The target is a RidA family protein from Anaerotruncus: MEKIATNNAPAAVGPYCQAIKSNGFIFVSGQLPIDTGSGKLLEGSIADQTDCIMNNISEILREAGSGLHKIVKTTILAKDLTKFQEINEAYGRFFKGTPPARACCQVAELPKNAELEIEVICEA

The starting nanobody, numbered sequentially along the chain: DVQLVESGGGLVQAGGSLRVSCAASGRTSRIYITGWFRQAPGKEREFVAAIIKRDGITYYADSVKGRFTISRDSAKNTVYLQMNSLKPEDTAVYYCAALRIYIEERDFRPGEFDYWGQGTQVTVSS

The two are predicted to dock like this:
């Protein structure tokens, strides 16, 4: 079991790692749309927030020696699924081939009162 | 939103050097990758170089490798393209472009970029 950490994505500020590499997979903790420069939630459209999250995930996967094309499962947690189409459009720009398996659901609350959180499972 | 302004173009003799600059303003936190493209008369816009904002990793088209250097000054929100050993074939309008997302494939097609500058002319005389 190998911890993954990079300064190019939001730091882990609790009892979790940015990601864990184990048994040929990388398990990435749920990412919030946090701007790495300010350390605060990005203010912007849900598309801006989706871009921010996926860029954060990309940095973590790159540190692990992997990449977005190796993601096998994505889970999207959103406060407001009336924005689902906008989320889909932004998210889809990150994949050129077969997109990963996916779940999406509306949730009552996310950490830091965020509007969106995405986690992924990726091949190493 | 994000505005990009190029400067530093001009006329230069073959074998000479020129540095072009791209100043970004507005919501620059939205920028993930900054790149340079160029377009010669009657040709399609082609990729020249790119730099990733967070870690400074650079990419170059094969035609400019070893001659051009892309760099950044984060304090000024400015990206530079140092062009050395210039050839007449380098004559083009040079465009700064910015992309909000990471692209794993390194072809850097113009249609994937979100913001564009107005361009600066570089002319290399023989």
């Amino acid at each position: 079991m190998e911890k993954i950490a990079t300064n190019n994505a939001p730091a882990a500020v609790g009892p979790y790692c940015q990601a864990i590499k184990s048994n040929g997979f990388i398990f990435v903790s749920g990412q919030l749309p946090i701007d790495t420069g300010s350390g605060k939630l990005l203010e912007g459209s849900i598309a801006d927030q989706t871009d921010c999250i996926m860029n954060n995930i990309s940095e973590i996967l790159r540190e692990a020696g992997s990449g977005l094309h190796k993601i096998v499962k994505t889970t999207i947690l959103a406060k407001d699924l009336t924005k689902f189409q906008e989320i889909n459009e932004a998210y889809g720009r990150f994949f050129k081939g077969t997109p990963p398996a996916r779940a999406c659901c509306q949730v009552a609350e996310l950490p830091k009162n965020a509007e969106l959180e995405i986690e992924v499972i990726c091949e190493a | 939103d994000v505005q990009l302004v190029e400067s530093g173009g001009g006329l230069v003799q073959a074998g000479g050097s020129l540095r072009v600059s791209c100043a970004a303003s507005g919501r620059t936190s939205r920028i993930y990758i900054t790149g340079w493209f160029r377009q010669a008369p009657g040709k399609e816009r082609e990729f020249v170089a790119a730099i990733i904002k967070r870690d400074g990793i650079t990419y170059y088209a094969d035609s400019v490798k070893g001659r051009f250097t892309i760099s950044r000054d984060s304090a000024k929100n400015t990206v530079y393209l140092q062009m050395n050993s210039l050839k007449p074939e380098d004559t083009a309008v040079y465009y700064c472009a910015a992309l909000r997302i990471y692209i794993e494939e390194r072809d850097f097609r113009p249609g994937e970029f979100d913001y564009w500058g107005q361009g600066t002319q570089v002319t290399v005389s023989s």

All structures and binding effects here are computed predictions, and none was measured in a lab.

## Candidate 1: D55P

D55P, placed in the starting nanobody, unfavorably shifted predicted binding. The binder's D55, in CDR2, had formed a salt bridge with target R62 while lying close to the like charge of target E59. With proline there, the complex could not be modelled reliably. Proline offers neither neighbor a polar partner and may also have strained the loop. The template, meaning the best design so far, remained the starting sequence.

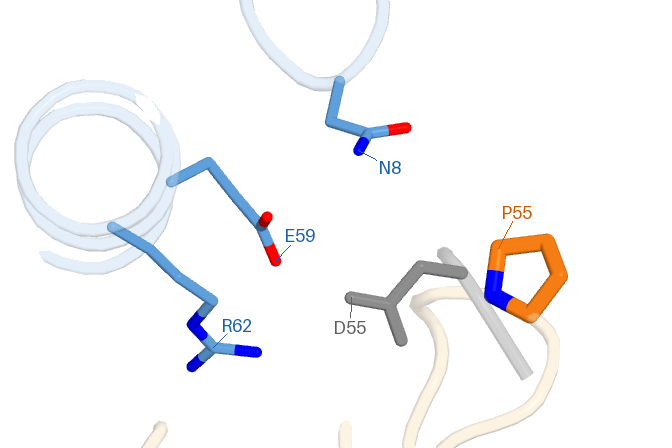
D55P near target N8, E59 and R62, with the old side chain gray, the new one orange and target residues blue. Each close-up shows one of several predicted models, with close polar atoms joined by dashes; a bond that most other predictions lack is treated as absent in the text.

## Candidate 2: Y32T and L99I

The double mutant Y32T/L99I had diminished predicted binding and was dropped. In CDR1, Y32 had rested against target N55 and hydrogen-bonded to E59, while L99 in CDR3 only grazed target R93. The mutant had no dependable placement. Threonine is probably too short to do the tyrosine's job, but the paired edits leave the cause open.

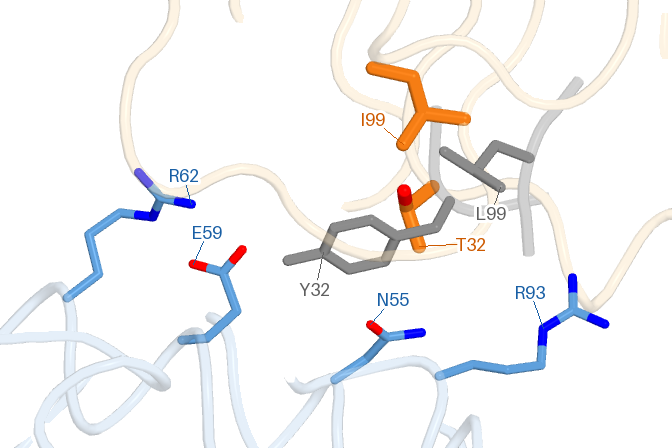
Y32T and L99I, with target N55, E59, R62 and R93.

## Candidate 3: R100I

Relative to the template, R100I seemed to disfavor the modelled complex. R100, in CDR3, had made salt bridges to target D48 and D51 and a backbone hydrogen bond to N55, though it also sat near the positive R93. Isoleucine left the binding mode uncertain, plausibly because it cannot pair with those helical aspartates. R100 stayed.

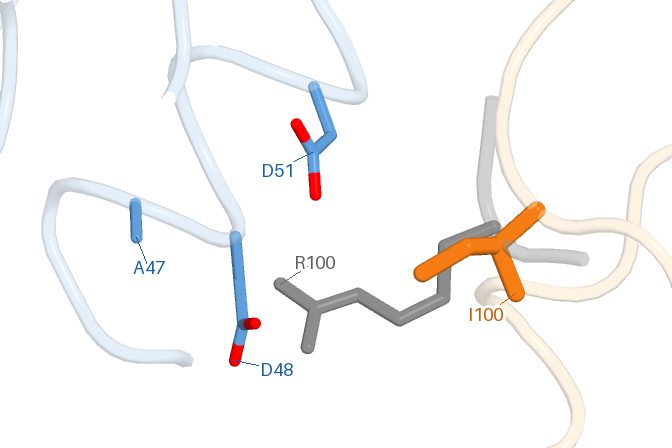
R100I beside target A47, D48 and D51.

## Candidate 4: R54S

Applied to this binder, R54S was predicted to be detrimental. The CDR2 arginine had hydrogen-bonded to the backbone of target N8 and to N56, and lain against N55 and E59, linking a loop to a helix. Serine gave no trustworthy arrangement and likely lacks the reach to span that site. The edit was discarded.

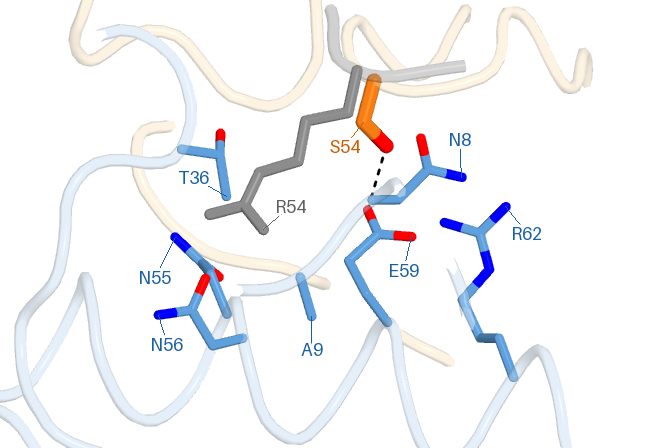
R54S among target N8, A9, T36, N55, N56, E59 and R62.

## Candidate 5: R30G and R54T

The R30G/R54T form was computed to grip the target less tightly, and its position on the target was unresolved. Glycine removed the side chain that had linked CDR1 to target D48 by a salt bridge, and threonine shortened the one that had reached N8 and N56. Given R54S, the edit at 54 could suffice to explain this. Neither edit was kept.

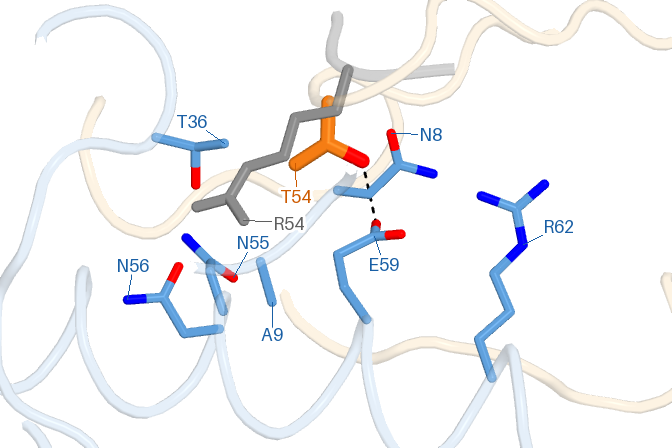
R54T, with target N8, A9, T36, N55, N56, E59 and R62.

## Candidate 6: R100K

R100K yielded a binder expected to hold the target less firmly than the template did. Lysine preserved the charge facing target D48 and D51, yet no convincing complex emerged. Together with R100I, this suggests that the site needs arginine's broad guanidinium group, which can donate hydrogen bonds in several directions. The template was unchanged.

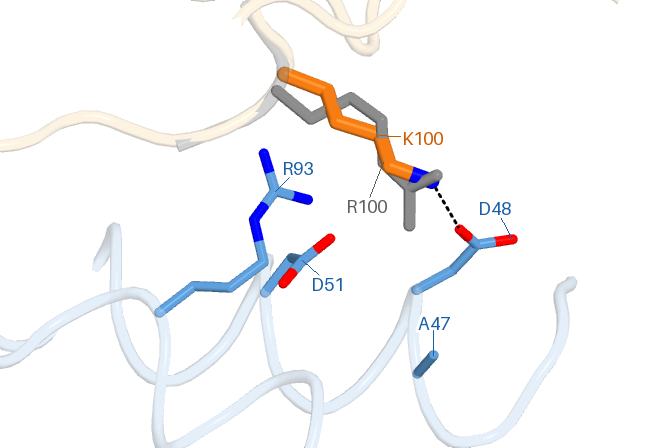
R100K near target A47, D48, D51 and R93.

## Candidate 7: L99E

L99E, introduced into the template, moved predicted binding unfavorably and was set aside. The leucine had only brushed target R93. Glutamate could in principle pair with that arginine, but the mutant could not be placed with confidence. So faint an original contact does not explain the loss; L99 may instead help support CDR3.

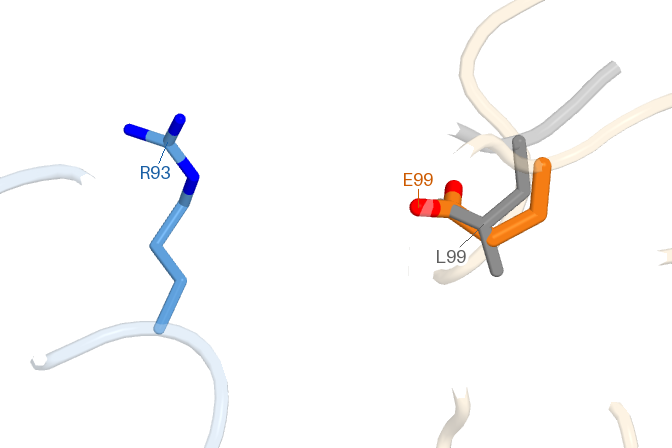
L99E and target R93.

## Candidate 8: R54Q and Y102G

With R54Q and Y102G together, computed binding weakened. Besides R54's bonds to target N8 and N56, the template had Y102 of CDR3 lying over target S58 and R62, its backbone hydrogen-bonded to N55. The mutant's docking was unclear. Glutamine is shorter than arginine and neutral, while glycine removes the ring and loosens the backbone, so either could be responsible. Both were dropped.

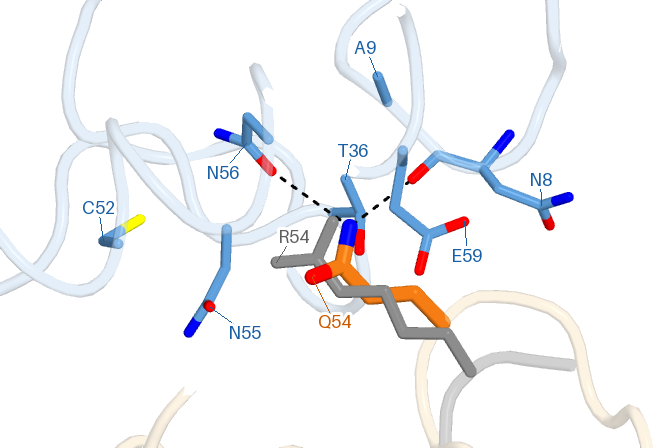
R54Q among target N8, A9, T36, C52, N55, N56 and E59.

## Candidate 9: S29H and R54L

Against the template, S29H plus R54L appeared to hinder the predicted association. S29, in CDR1, had made only glancing contact with target D35 and L42. Leucine at 54 cannot make the arginine's side-chain hydrogen bonds, which makes it the likelier culprit, but no reliable structure showed what either new residue did. The pair was not carried forward.

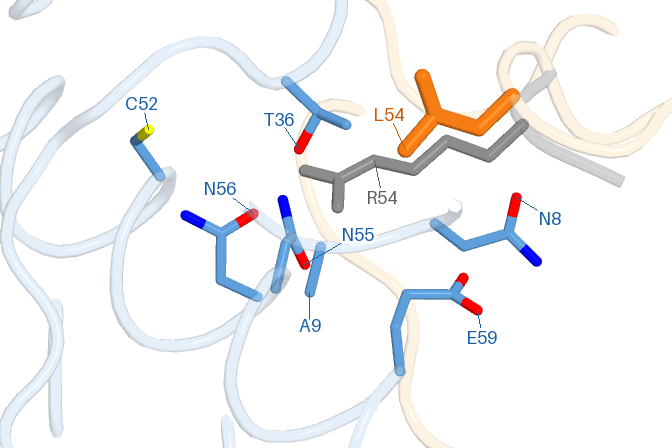
R54L, with target N8, A9, T36, C52, N55, N56 and E59.

## Candidate 10: E104L

E104L was predicted to harm binding. This CDR3 glutamate had nestled against target G67, L68 and H69, hydrogen-bonding to the backbone of L68 and H69 and to the H69 side chain. Leucine left the complex poorly defined, presumably because it fills similar space without satisfying those polar groups. E104 was retained.

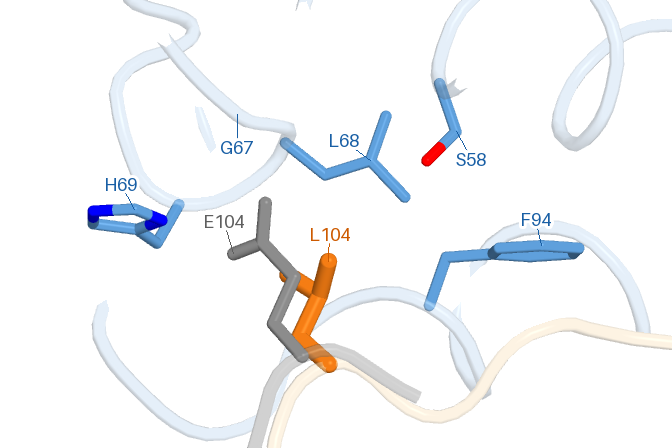
E104L near target S58, G67, L68, H69 and F94.

## Candidate 11: D114V

The D114V form held the target less tightly in the prediction. D114, near the end of CDR3, had formed a salt bridge with target R93. Valine cannot replace that pairing, and the modelling settled on no clear binding mode. The aspartate, which stayed, may also offset the repulsion between R93 and the binder's R100.

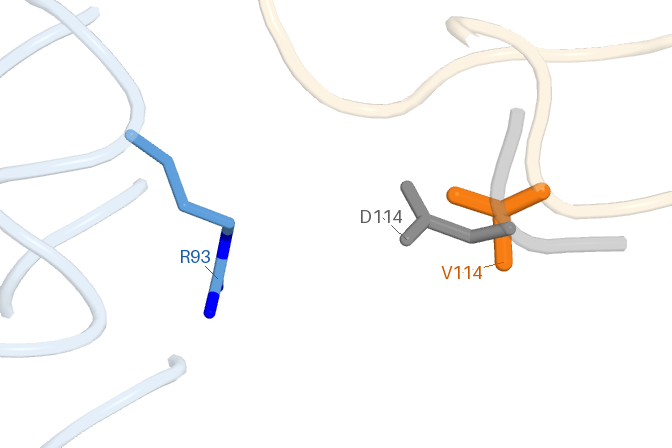
D114V and target R93.

## Candidate 12: S29D

S29D gave a binder computed to grip more firmly than the template. Where serine had skimmed target D35 and L42, aspartate made fuller contact with L42. Its slightly larger side chain may have fitted this loop better. No new salt bridge appeared at 29, so the charge had no evident role. This candidate became the template.

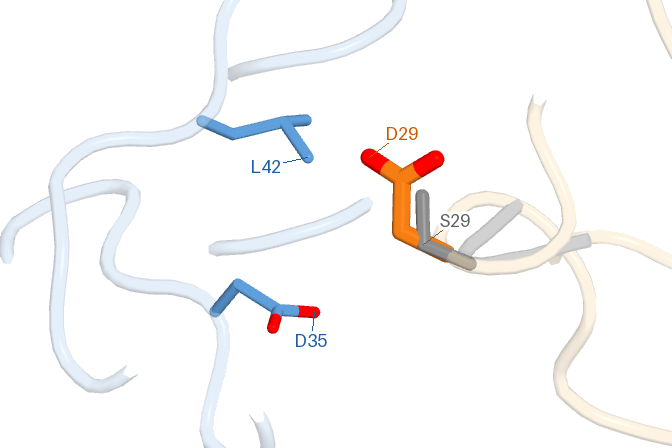
S29D beside target D35 and L42.

## Candidate 13: R30E

R30E, placed in the new template, shifted predicted binding sharply for the worse. R30 had leaned against target D48 and formed a salt bridge with it. Glutamate left no credible complex, probably because it put a negative charge opposite D48, with the binder's own D29 next door. The edit was rejected.

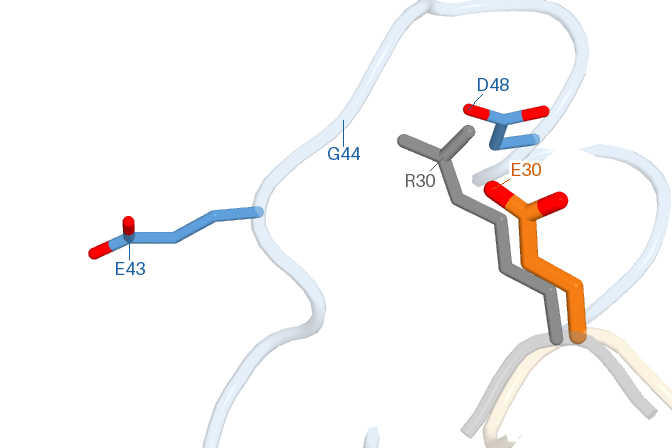
R30E near target E43, G44 and D48.

## Candidate 14: R30Q and R54P

For the mutant R30Q/R54P, expected binding was greatly diminished, and the partners could not be positioned reliably. Glutamine gave up the ionic pairing with target D48. Proline removed the reach to N8 and N56 and may have distorted CDR2. Since position 54 changed too, this says little about glutamine at 30. Neither edit was adopted.

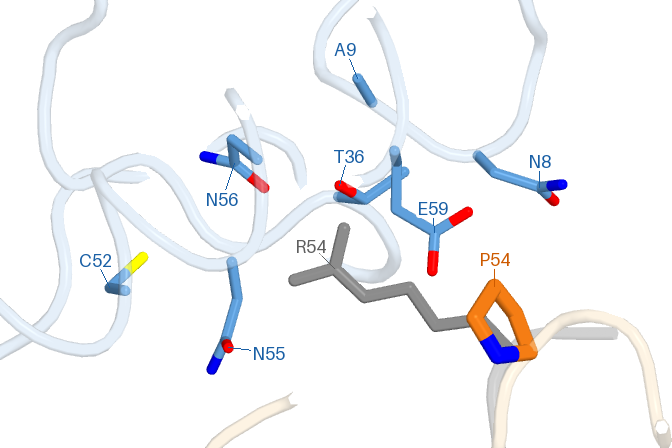
R54P among target N8, A9, T36, C52, N55, N56 and E59.

## Candidate 15: D55H

Relative to the template, D55H seemed to strongly favor the modelled complex. Histidine gave up the salt bridge to target R62 but still lay against that residue, and it hydrogen-bonded to E59. Replacing a repulsion with a hydrogen bond probably drove the gain, something proline could not offer.

The rest of the interface adjusted as well. Binder R30 gained contact with target L42, Y32 a hydrogen bond to S58, and R54 contact with N8. Meanwhile Y102 drew away from R62, and E104 lost its contact with G67 and its bond to the L68 backbone. The template now carried S29D and D55H.

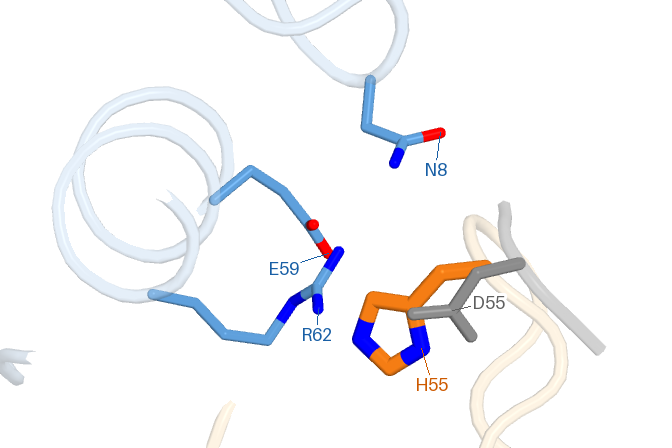
D55H with target N8, E59 and R62.

## Candidate 16: D29N and R30L

Applied together, D29N and R30L were predicted to benefit binding. D29 had by now only a marginal contact with target L42, and asparagine similarly grazed D35 and L42. Leucine at 30 kept the arginine's close fit against L42 and D48 but lost its salt bridge to D48 and its hydrogen bond to the E43 backbone. Binder R27 picked up a salt bridge with D48, while Y32 lost its bond to S58.

So position 30 did not have to be positive, perhaps because R27 could take over and leucine suits the nonpolar L42. Neutralizing 29 near an acidic surface may have helped too, and neither edit can be credited alone. Both entered the template.

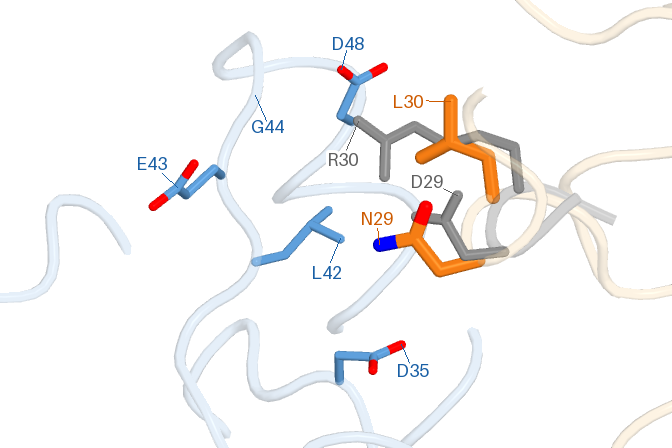
R30L and D29N, with target D35, L42, E43, G44 and D48.

## Candidate 17: D114E

The D114E form was expected to grip less tightly and was not kept. Glutamate preserved the salt bridge with target R93, so the contacts do not explain the decline. Its extra methylene may have made the pairing geometry less comfortable or cost more flexibility on binding.

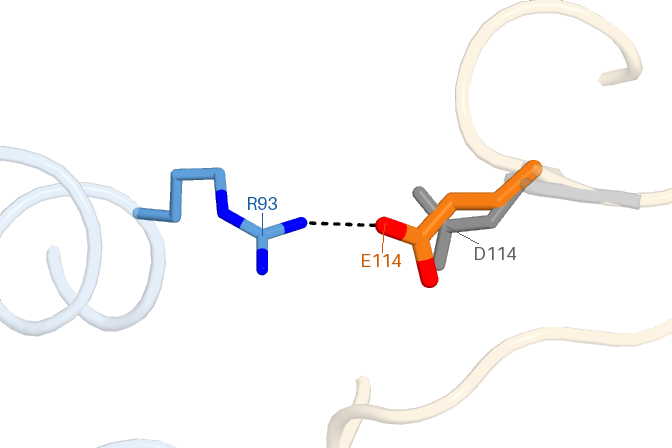
D114E and target R93.

## Candidate 18: R54E and D114H

R54E with D114H yielded a binder computed to grip far less firmly than the template, with no well-defined complex. Glutamate replaced the arginine that had bonded to target N8 and N56 and brought a negative charge near E59. Histidine removed the acidic partner of R93. Both positions had already been sensitive to single edits, so either or both could account for the loss, and the template stood.

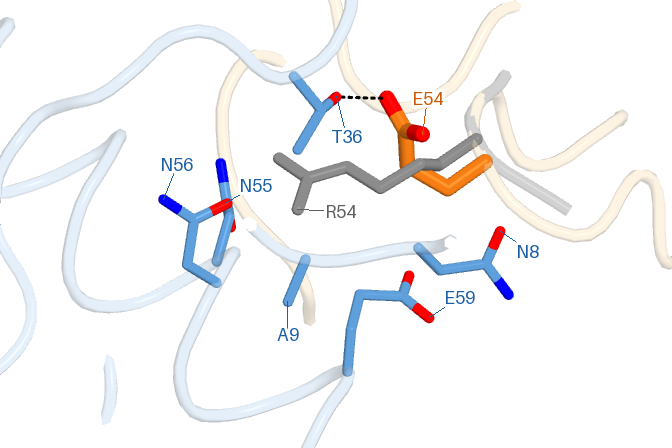
R54E among target N8, A9, T36, N55, N56 and E59.

## The final design and what the target wants

The best design overall was candidate 16, carrying S29N, R30L and D55H relative to the start. It was predicted to bind far better than the starting nanobody, with a confidently modelled interface.

Final sequence: DVQLVESGGGLVQAGGSLRVSCAASGRTNLIYITGWFRQAPGKEREFVAAIIKRHGITYYADSVKGRFTISRDSAKNTVYLQMNSLKPEDTAVYYCAALRIYIEERDFRPGEFDYWGQGTQVTVSS

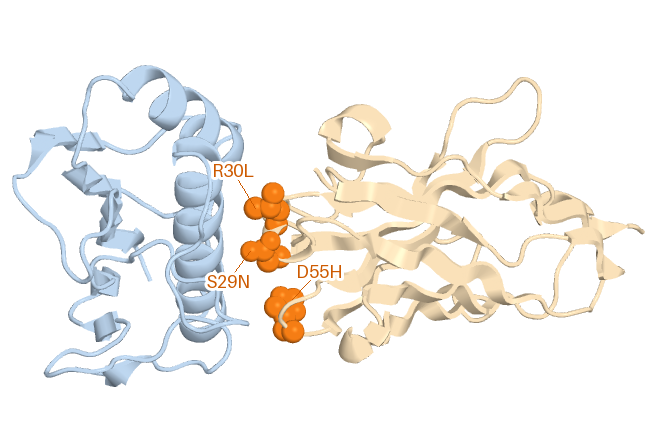
The whole final complex, with the target pale blue, the binder pale orange and the side chains that differ from the start as orange spheres.

The predictions favor arginine at binder positions 54 and 100. R54 spans target N8, N55, N56 and E59, and every candidate replacing it fared worse, although only serine was tested alone. R100 pairs with target D48 and D51, where even lysine fell short. Target R93 was best served by aspartate at 114, ahead of valine or glutamate.

At binder position 55, the predictions favor histidine, which can hydrogen-bond to target E59 while resting against R62. In CDR1 they favor neutral N29 and nonpolar L30 as a pair beside target L42, with R27 supplying the positive charge for D48.

Binder Y32 and Y102 cover the target helix around N55, I101 lies against D51, R93 and F94, and E112 pairs with K96. These are reasonable to keep, though none was varied alone. Leucine at 99 and glutamate at 104 were also preferred to the replacements tried, even though neither is a main contact in the final model.

The predictions argue against acidic side chains facing target D48 or E59, proline at binder position 55, and nonpolar replacements for the charged residues at 100, 104 and 114. Keeping a charge was not enough either, as R100K and D114E suggest that length and shape matter too.